Q: The target is a CENP-V/GFA domain-containing protein from Pseudomonadota: MNPDIKEASGACHCGTVRFRVKLSDGLHSARRCTCSYCRMRGAVAVSADLDGLEILEGEDALTLYTFNTGTAKHFFCSKCGIYTFHQRRSNPRQFGVNAACLEGVSPFDFKVIPINDGINHPSDNPDQTGSCIIGYLYYKSETT

The starting binder is an antibody Fv: VH: QVQLQESGPGLVKPSQTLSLTCSFSGFPKSRLITYWGWIRQPSGKGLEWLAYIFIVALTFYNPSLKSRLTISKDTSKNQVSLKITSVTAADTAVYFCARVTLSAFDYWGQGTLVTVSS VL: DIQMTQSTSSLSASVGDRVTITCRASQRINEALAWYQQKPGKAVKLLIYYADKLQSGVPSRFSGSGSGTDYTLTISSLQQEDFATYFCQQLYDPQATFGQGTKLEIK

Predicted complex (target, then binder):
């Protein structure tokens, strides 16, 4: 896995939705979030530029989920249910992208994944500064 | 080459159902996530968003009008339709269809005037 | 819902003037704001998206700025074709809402 990649191709599990993304900071933005929806879907997300997303195939199979205020827009494949990407609430100029959908990327290749506070995120509280990380997930291989 | 064209009845009597159609063409295969919406503008007034449709089963409506609106899409005909039931003089407006992105309504039709009059 | 307010409904200016049109949101919208131009008998035209990004084909004399709740559209040197009505609009939540418009007229 090359964490400095600038572009990646991706697909849902069934292959119906295929896309390309321009990554904002390679794979270095890998994280999870504690908000009520993110904790249930369990995905490792990486940041991509909003203008850098290209839908190659299957746009008719993309569907949208929103909740509460509807400010985060979560896309998934209607055929296989796999979350592909979402427009971020904290930065609407970016997508979060399911790292597991990216060609050559496995979420199990990340040794350390920070967990962001999705309940009290600094972007929602202008008087709050500093890190939004509240924990880490570590991958430890039995064969290393 | 990108075209959006509204088509409607021009004149509708009170209590009837207003039906509008938007035909779209010339859009390249989407490089962005896009969907379709309807907006209206009463004479001398501001713009009011009515509805979006993302896929046939996924629609969003202006809450103040939700009980009277139905948006639908026919992908095979490149058409989006809007119905407004039980119209009154307050529904007299220019009606626009538009392509919607996650950031804006990036292409608008020219609009079609609908007058509700007895 | 998120209300968009354009405090000035009409503005008079001359060709060559620098013009600023303002828009205020009732809550933070994280720059999810667009600006549109409307002329009678013509399709509405997108000028600016995400507060400061120029739509393809729009002259560079148009620019946008702002953050939080306060946003501006600037025309650096007004041209005769720029006399129109300008609307701001948020797309931060699904209930798209527009400002009431600012009509830019010849002085």
């Amino acid at each position: 896995m090359n964490p400095d990649i600038k572009e990646a191709s991706g697909a849902c599990h069934c292959g119906t939705v295929r896309f390309r993304v321009k990554l904002s900071d390679g794979l270095h933005s890998a994280r999870r979030c504690t908000c009520s929806y993110c904790r249930m879907r369990g995905a490792v997300a990486v940041s991509a530029d909003l203008d850098g997303l290209e839908i190659l195939e299957g746009e008719d199979a993309l569907t949208l989920y929103t909740f509460n205020t509807g400010t985060a827009k979560h896309f998934f494949c209607s055929k296989c249910g796999i979350y592909t990407f979402h427009q971020r609430r904290s930065n609407p100029r970016q997508f979060g992208v399911n790292a597991a959908c990216l060609e050559g990327v496995s979420p199990f290749d990340f040794k350390v994944i920070p967990i962001n506070d999705g309940i009290n995120h600094p972007s929602d509280n202008p008087d709050q500064t500093g890190s939004c990380i509240i924990g880490y997930l570590y991958y430890k291989s039995e064969t290393t | 080459q990108v075209q959006l064209q509204e088509s409607g009845p021009g004149l509708v009597k009170p209590s009837q159902t207003l039906s509008l159609t938007c035909s779209f063409s010339g859009f390249p295969k989407s490089r962005l996530i896009t969907y379709w919406g309807w907006i209206r503008q009463p004479s001398g007034k501001g713009l009011e968003w009515l509805a979006y449709i993302f896929i046939v089963a996924l629609t969003f409506y202006n809450p103040s009008l939700k009980s009277r609106l139905t948006i639908s899409k026919d992908t095979s005909k490149n058409q989006v339709s809007l119905k407004i039931t039980s119209v009154t003089a307050a529904d007299t407006a220019v009606y626009f269809c538009a392509r919607v992105t996650l950031s804006a309504f990036d292409y608008w039709g020219q609009g079609t005037l609908v007058t509700v009059s007895s | 819902d998120i209300q968009m307010t354009q405090s000035t409904s009409s503005l008079s200016a001359s060709v060559g003037d620098r013009v600023t049109i303002t828009c205020r949101a009732s809550q933070r919208i994280n720059e999810a704001l667009a600006w549109y131009q409307q002329k009678p008998g013509k399709a509405v035209k997108l000028l600016i998206y995400y507060a400061d990004k120029l739509q393809s084909g729009v002259p560079s004399r148009f620019s946008g700025s702002g953050s939080g709740t306060d946003y501006t559209l600037t025309i650096s040197s007004l041209q005769q074709e720029d006399f129109a009505t300008y609307f701001c609009q948020q797309l931060y939540d699904p209930q798209a809402t527009f400002g009431q418009g600012t009509k830019l007229e010849i002085k």

Where do they meet?

A: The heavy chain covers strands bearing the target's Ile55, Leu64, Phe75, Phe85 and Phe95, while the light chain meets loops around Gly70 and Pro92. H: and L: mark heavy and light chain residues, target residues have no prefix, and numbering is sequential along each chain. Every structure and outcome here comes from computation rather than measurement.

Q: L:Tyr50 lies against Leu50, Pro92 and Arg93, with hydrogen bonds to the last two and Gln87. Is L:Tyr50Glu a good or bad idea for binding?

A: A bad idea; predicted binding drops, and no reliable pose emerges. Glutamate might seem to suit Arg93, but probably cannot replace the ring's broad packing surface.

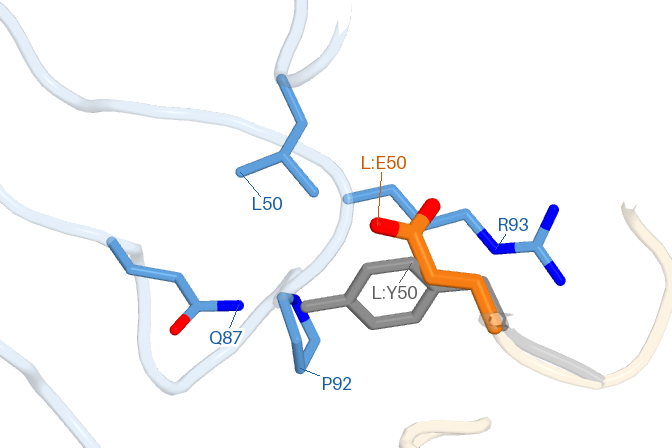
L:Tyr50Glu, with the old side chain gray, the new one orange, and target Leu50, Gln87, Pro92 and Arg93 blue. In every panel, a dashed line is a polar contact in that particular model; the discussion ignores those that don't recur across predictions.

Q: H:Phe54 rests on Leu62, Thr63 and Phe75, L:Glu31 grazes Arg93, and L:Asp93 skims Thr69, Gly70 and Thr71. Combining H:Phe54Gln, L:Glu31Lys and L:Asp93Leu would impair recognition. True?

A: True, recognition is predicted to suffer, and the new contacts are uncertain. Lost aromatic packing or a positive charge near Arg93 could contribute, but no single replacement can be blamed.

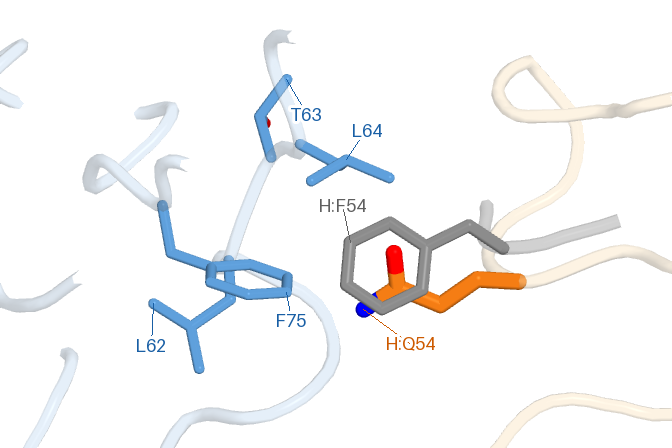
H:Phe54Gln beside target Leu62, Thr63, Leu64 and Phe75.

Q: H:Arg31 lies along Glu54 and forms a salt bridge with it. Can H:Arg31Tyr be regarded as beneficial for engagement?

A: No, it is predicted to be detrimental. The binder cannot be placed with confidence, so the cause is unclear; a bulky, rigid ring may fit poorly against this strand.

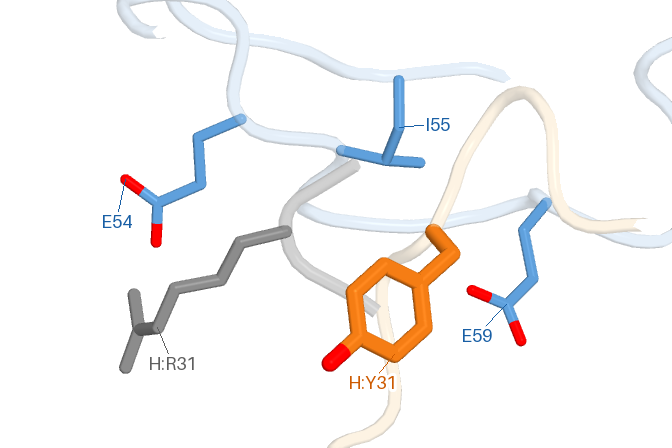
H:Arg31Tyr beside target Glu54, Ile55 and Glu59.

Q: H:Leu102 nestles against Phe75, Gln87 and Phe95, and its backbone hydrogen-bonds to Gln87. Is H:Leu102Asn bad news for binding?

A: Yes, the prediction is bad news, with no dependable pose. Asparagine's amide may lack hydrogen-bond partners beside the two aromatic rings. The starting design remains the parent sequence, the best so far and the basis for comparison.

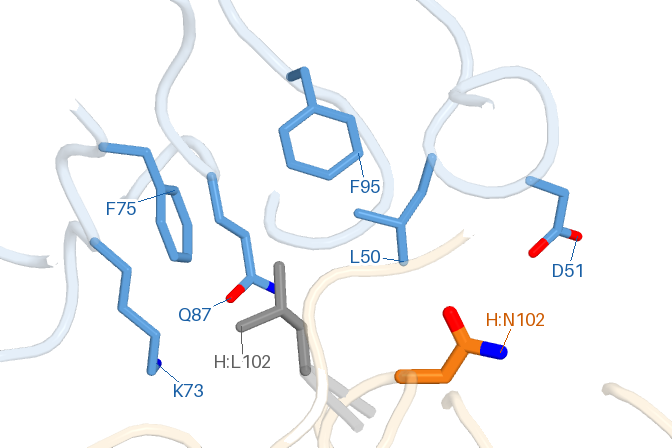
H:Leu102Asn among target Leu50, Phe75, Gln87 and Phe95.

Q: L:Asp93 only brushes Thr69, Gly70 and Thr71. L:Asp93Glu: good idea or bad?

A: Good idea; predicted affinity rises, and this variant becomes the parent sequence. Glutamate touches Thr69 and Thr71 only lightly, while H:Arg31 gains a backbone-to-backbone hydrogen bond with Ile55. The binder may settle differently, but the local contacts do not explain the gain.

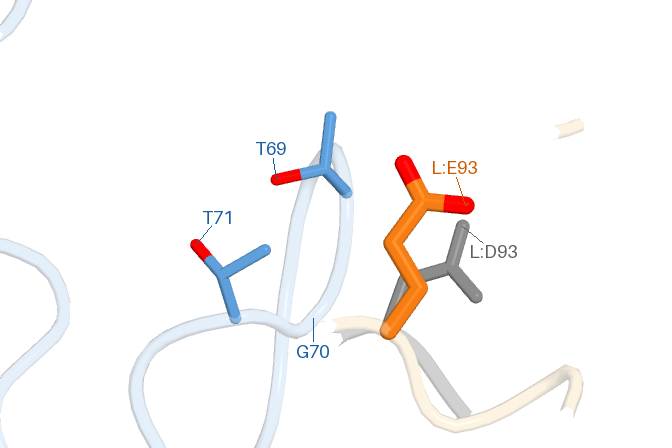
L:Asp93Glu beside target Thr69, Gly70 and Thr71.

Q: L:Pro94 sits against Gly70. L:Pro94Ile would impair recognition. True?

A: Not true; predicted recognition improves greatly, and the replacement is kept. Isoleucine contacts Lys73, and its backbone hydrogen-bonds to that of Thr69. Proline has no backbone NH and restricts loop shape, so removing it probably lets the two loops pair.

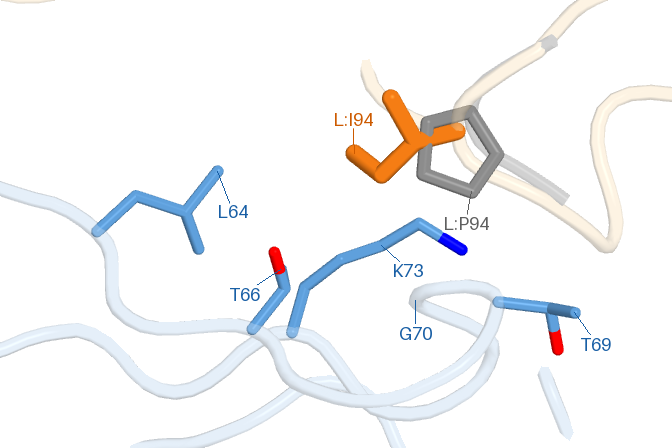
L:Pro94Ile near target Thr66, Thr69, Gly70 and Lys73.

Q: H:Val56 has no consistent contact with the target. Can H:Val56Ser be considered beneficial?

A: Yes, it is predicted to help, and it joins the parent sequence. Serine lightly touches Glu59, Asp60, Leu62 and Thr63. A polar side chain plausibly suits this acidic edge better than a branched, nonpolar one.

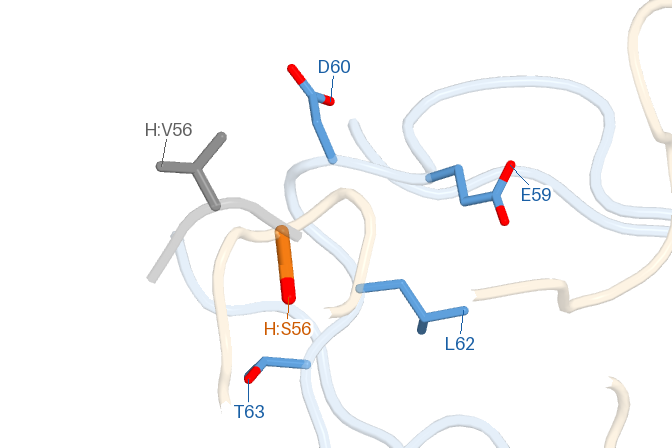
H:Val56Ser beside target Glu59, Asp60, Leu62 and Thr63.

Q: Its neighbour H:Ala57 makes no lasting target contact. Is H:Ala57Gly bad news for binding?

A: Neither good nor bad, by prediction, so alanine stays. Glycine also remains clear of the target, which presumably makes the lost methyl group unimportant.

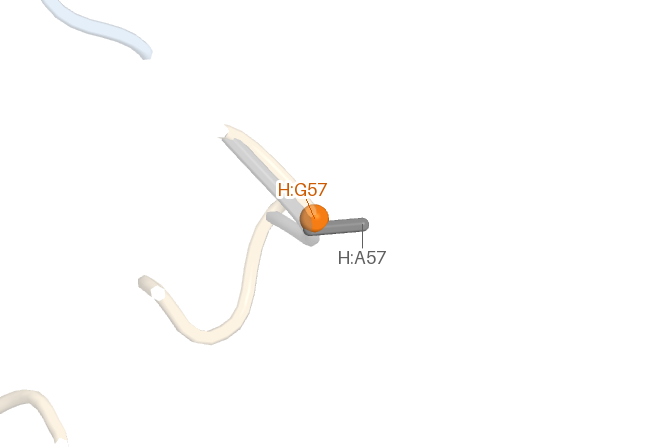
H:Ala57Gly, with no target residue close enough to draw.

Q: H:Ala104 likewise lacks a regular target partner. Is H:Ala104Gly a good idea or a bad one?

A: Neither, really. Modelled binding holds steady, and the parent sequence stands. Glycine finds no partner either, and shifts elsewhere may cancel out: for example, L:Tyr50 gains a hydrogen bond to Gln87 while L:Glu31 loses a salt bridge with Arg93.

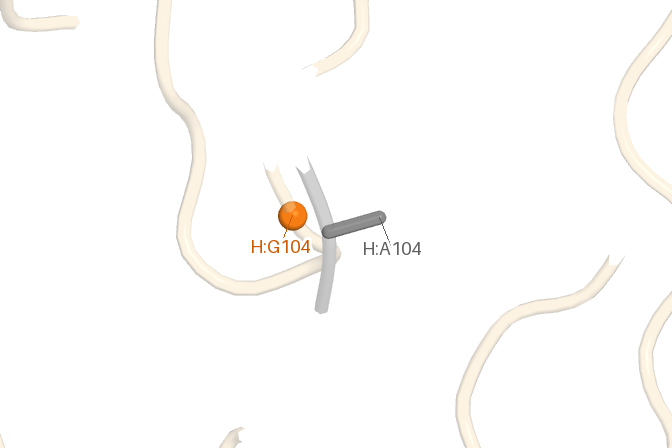
H:Ala104Gly, with no target residue within drawing range.

Q: L:Arg28 leans on Pro126. L:Arg28Leu would impair recognition. True?

A: Not true; computed recognition stays about level, and arginine is retained. Leucine also rests on Pro126, suggesting that this contact uses the side chain's carbon atoms and needs no charge.

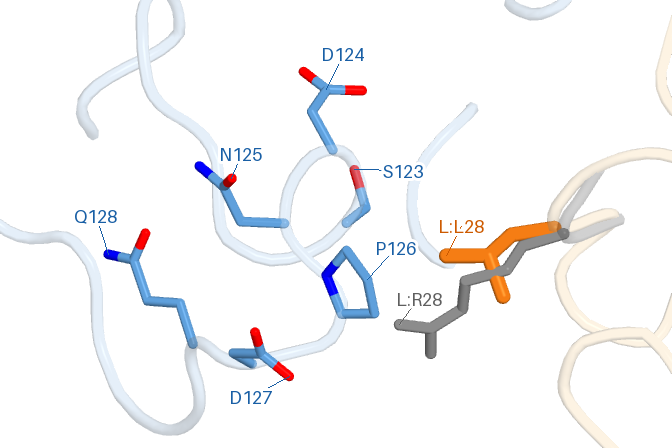
L:Arg28Leu beside the target stretch from Ser123 to Gln128, including Pro126.

Q: H:Ser56 skims Glu59, Asp60, Leu62 and Thr63. Does H:Ser56Asn count as beneficial for engagement?

A: No, it is predicted to be inconsequential, so this variant is set aside. Asparagine hydrogen-bonds to Thr63, but H:Ile55 loses its packing against Asp60, and L:Ile94 loses a backbone bond with Gly70. Those losses may offset the new bond.

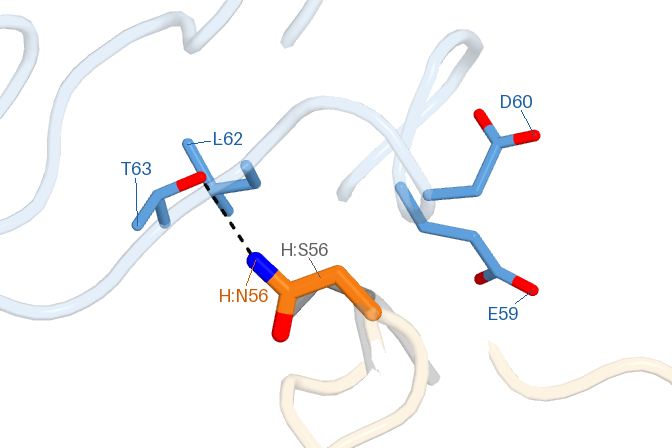
H:Ser56Asn beside target Glu59, Asp60, Leu62 and Thr63.

Q: H:Pro28 has no stable target contact, H:Ser56 has those same light contacts, and L:Glu93 now rests on Thr69. Is combining H:Pro28Lys, H:Ser56Asn and L:Glu93Gln bad news?

A: Neither good nor bad in the prediction, leaving the parent sequence unchanged. Lysine finds no partner, asparagine bonds to Thr63, and glutamine keeps the Thr69 packing. Length may matter more than charge at L:93, though the combination cannot establish that.

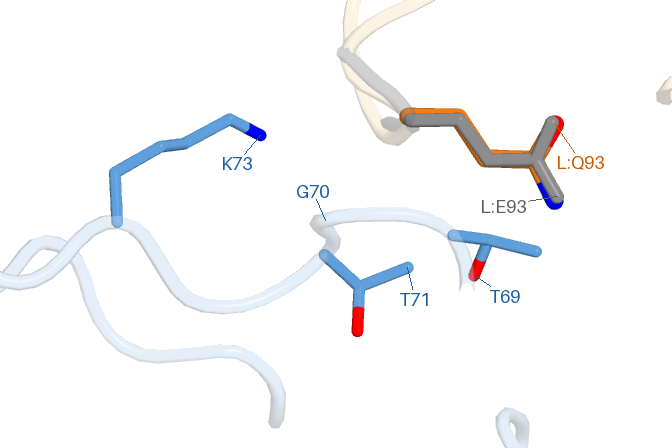
L:Glu93Gln near target Thr69, Gly70, Thr71 and Lys73.

Q: H:Leu32 grazes Asp51, Leu53 and Glu59, H:Ser56 still skims the acidic edge, and H:Leu58 lies against Leu64. H:Leu32Arg, H:Ser56Asn and H:Leu58Gln together: good idea or bad?

A: Good idea; predicted affinity rises, and all three enter the parent sequence. Arginine brushes Leu53 and Glu59. Asparagine meets Asp60 and hydrogen-bonds to the Leu62 backbone, while glutamine keeps the Leu64 packing and bonds to that residue's backbone. H:Arg31 loses its salt bridge with Glu54.

The two amides may help by satisfying exposed backbone groups on the target strand. No replacement earns the credit individually, however, and asparagine alone gives no predicted gain.

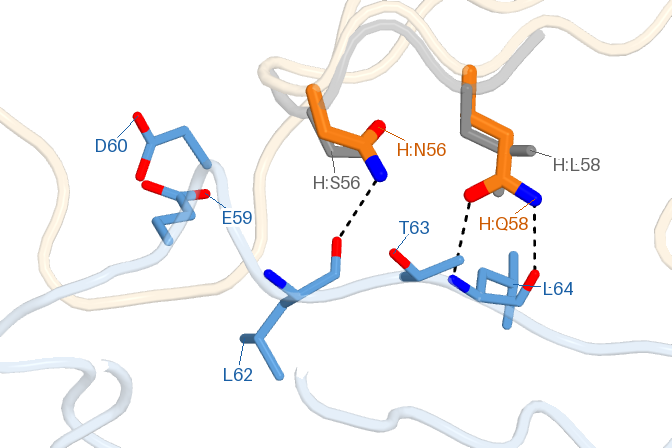
H:Ser56Asn and H:Leu58Gln along target Glu59, Asp60, Leu62, Thr63 and Leu64.

Q: H:Arg31 now contacts Glu54 and shares a backbone hydrogen bond with Ile55. H:Arg31Thr would impair recognition. True?

A: Not true; recognition is expected to stay steady, and arginine remains. Threonine preserves both contacts. In this parent sequence, backbone pairing seems to matter more than charge, which fits the idea that tyrosine's difficulty is its shape.

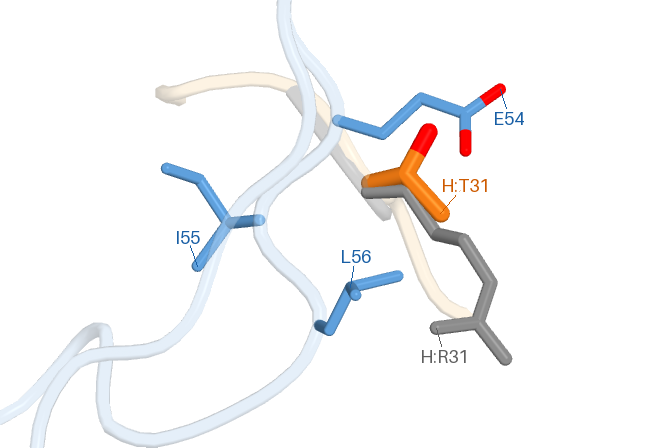
H:Arg31Thr beside target Glu54, Ile55 and Leu56.

Q: H:Ile33 sits among Leu53, Ile55, Phe75, Phe85 and Phe95. Can H:Ile33Met be regarded as beneficial?

A: No, it is inconsequential for predicted binding and is not carried forward. Methionine keeps only Phe75 and Phe85. Elsewhere, H:Arg31 gains contact with Leu56, and L:Lys53 no longer sits close to the like-charged Arg93. The hydrophobic patch seems to accept another nonpolar side chain, perhaps helped by those shifts.

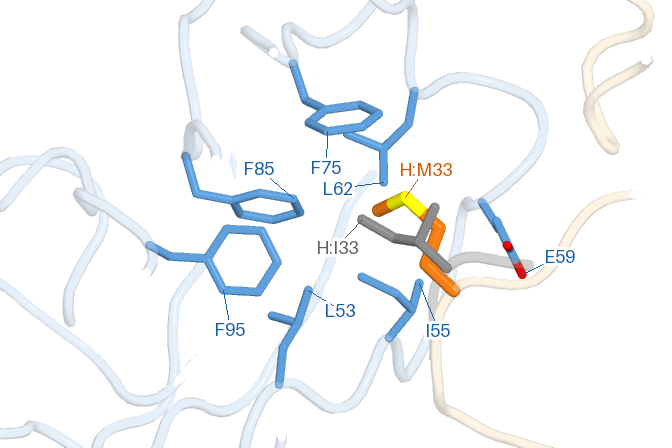
H:Ile33Met among target Leu53, Ile55, Phe75, Phe85 and Phe95.

Q: L:Asn30 touches Pro92 and bonds to the Arg89 backbone, L:Ile94 pairs its backbone with Thr69 and Gly70, and L:Ala96 has no persistent target contact. Are L:Asn30Ile, L:Ile94Leu and L:Ala96Pro together bad news?

A: Neither good nor bad for modelled binding, so the parent sequence stays. L:Ile30 keeps Pro92 but loses the hydrogen bond, L:Leu94 preserves the backbone pairing, and L:Pro96 stays off the target. H:Ile33 also loses its packing against Ile55. The pairing at L:94 apparently does not require isoleucine specifically.

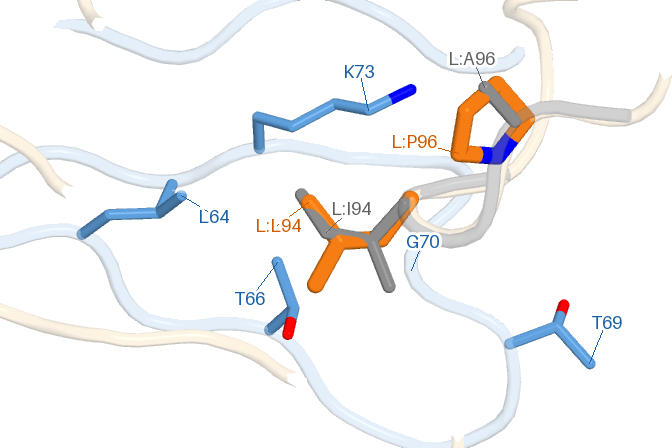
L:Ile94Leu and L:Ala96Pro with target Thr66, Thr69, Gly70 and Lys73.

Q: H:Ile55 contacts Glu59 and Asp60, and L:Arg28 contacts Pro126. H:Leu102 lies against Leu50, Phe75, Gln87 and Phe95, with its backbone bonded to Gln87. H:Ile55Lys, H:Leu102Ser and L:Arg28Ala: good idea or bad?

A: Neither, really. Predicted binding holds steady, and none is kept. Serine merely grazes Leu50 and alanine loses Pro126, but lysine forms a salt bridge with Glu59. Among other shifts, H:Arg31 regains its Glu54 salt bridge and L:Tyr49 bonds to Asp51. These gains may compensate for lost packing, or small serine may be easier to accommodate at H:102 than asparagine.

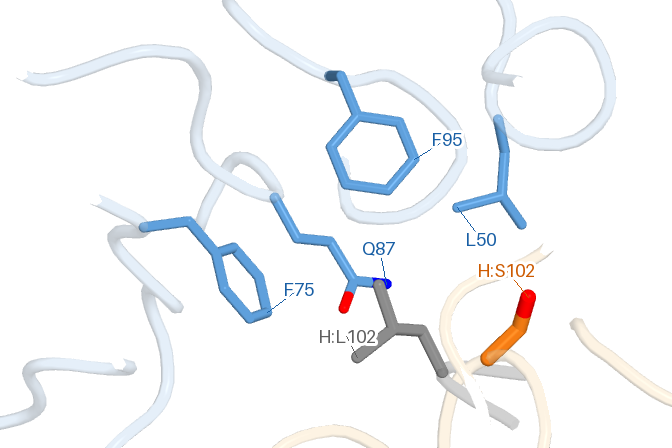
H:Leu102Ser among target Leu50, Phe75, Gln87 and Phe95.

Q: Which design comes out best overall?

A: The one carrying H:Leu32Arg, H:Val56Asn, H:Leu58Gln, L:Asp93Glu and L:Pro94Ile. Its interface is confidently modelled, and it is predicted to bind far better than the start.

Its sequence is: VH: QVQLQESGPGLVKPSQTLSLTCSFSGFPKSRRITYWGWIRQPSGKGLEWLAYIFINAQTFYNPSLKSRLTISKDTSKNQVSLKITSVTAADTAVYFCARVTLSAFDYWGQGTLVTVSS VL: DIQMTQSTSSLSASVGDRVTITCRASQRINEALAWYQQKPGKAVKLLIYYADKLQSGVPSRFSGSGSGTDYTLTISSLQQEDFATYFCQQLYEIQATFGQGTKLEIK

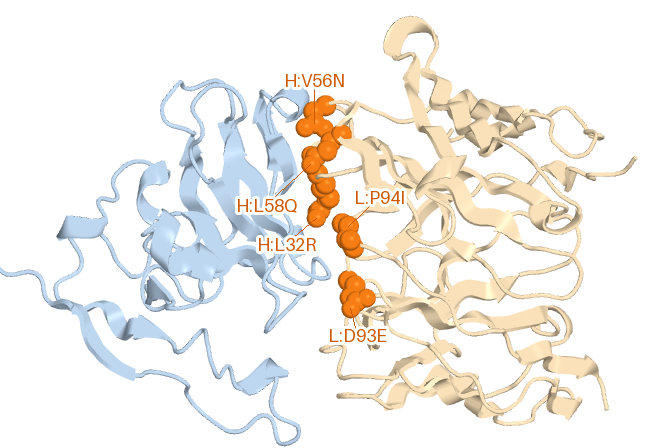
The whole final complex, with the target pale blue, the binder pale orange, and side chains that differ from the start as orange spheres.

Q: What does this target want from a binder?

A: The predictions favor a nonpolar centre flanked by hydrogen bonds to the target's backbone. Isoleucine or methionine at H:33 and leucine at H:102 cover the patch around Phe75, while H:Phe54 and H:Phe60 meet Leu64. The rings of L:Tyr50 and L:Tyr92 lie against the loop from Arg89 to Arg93, where L:Glu31 and L:Asp52 pair with Arg93.

Beside Thr69 and Gly70, they favor a residue at L:94 that permits backbone pairing, such as isoleucine or leucine, and glutamate over aspartate at L:93. From Asp60 to Leu64, they favor serine or asparagine at H:56, with glutamine at H:58 and arginine at H:32 supported only in combination with that asparagine. Arginine or threonine serves at H:31.

They argue against proline at L:94, glutamate at L:50, tyrosine at H:31 and asparagine at H:102, and against combining H:Phe54Gln, L:Glu31Lys and L:Asp93Leu.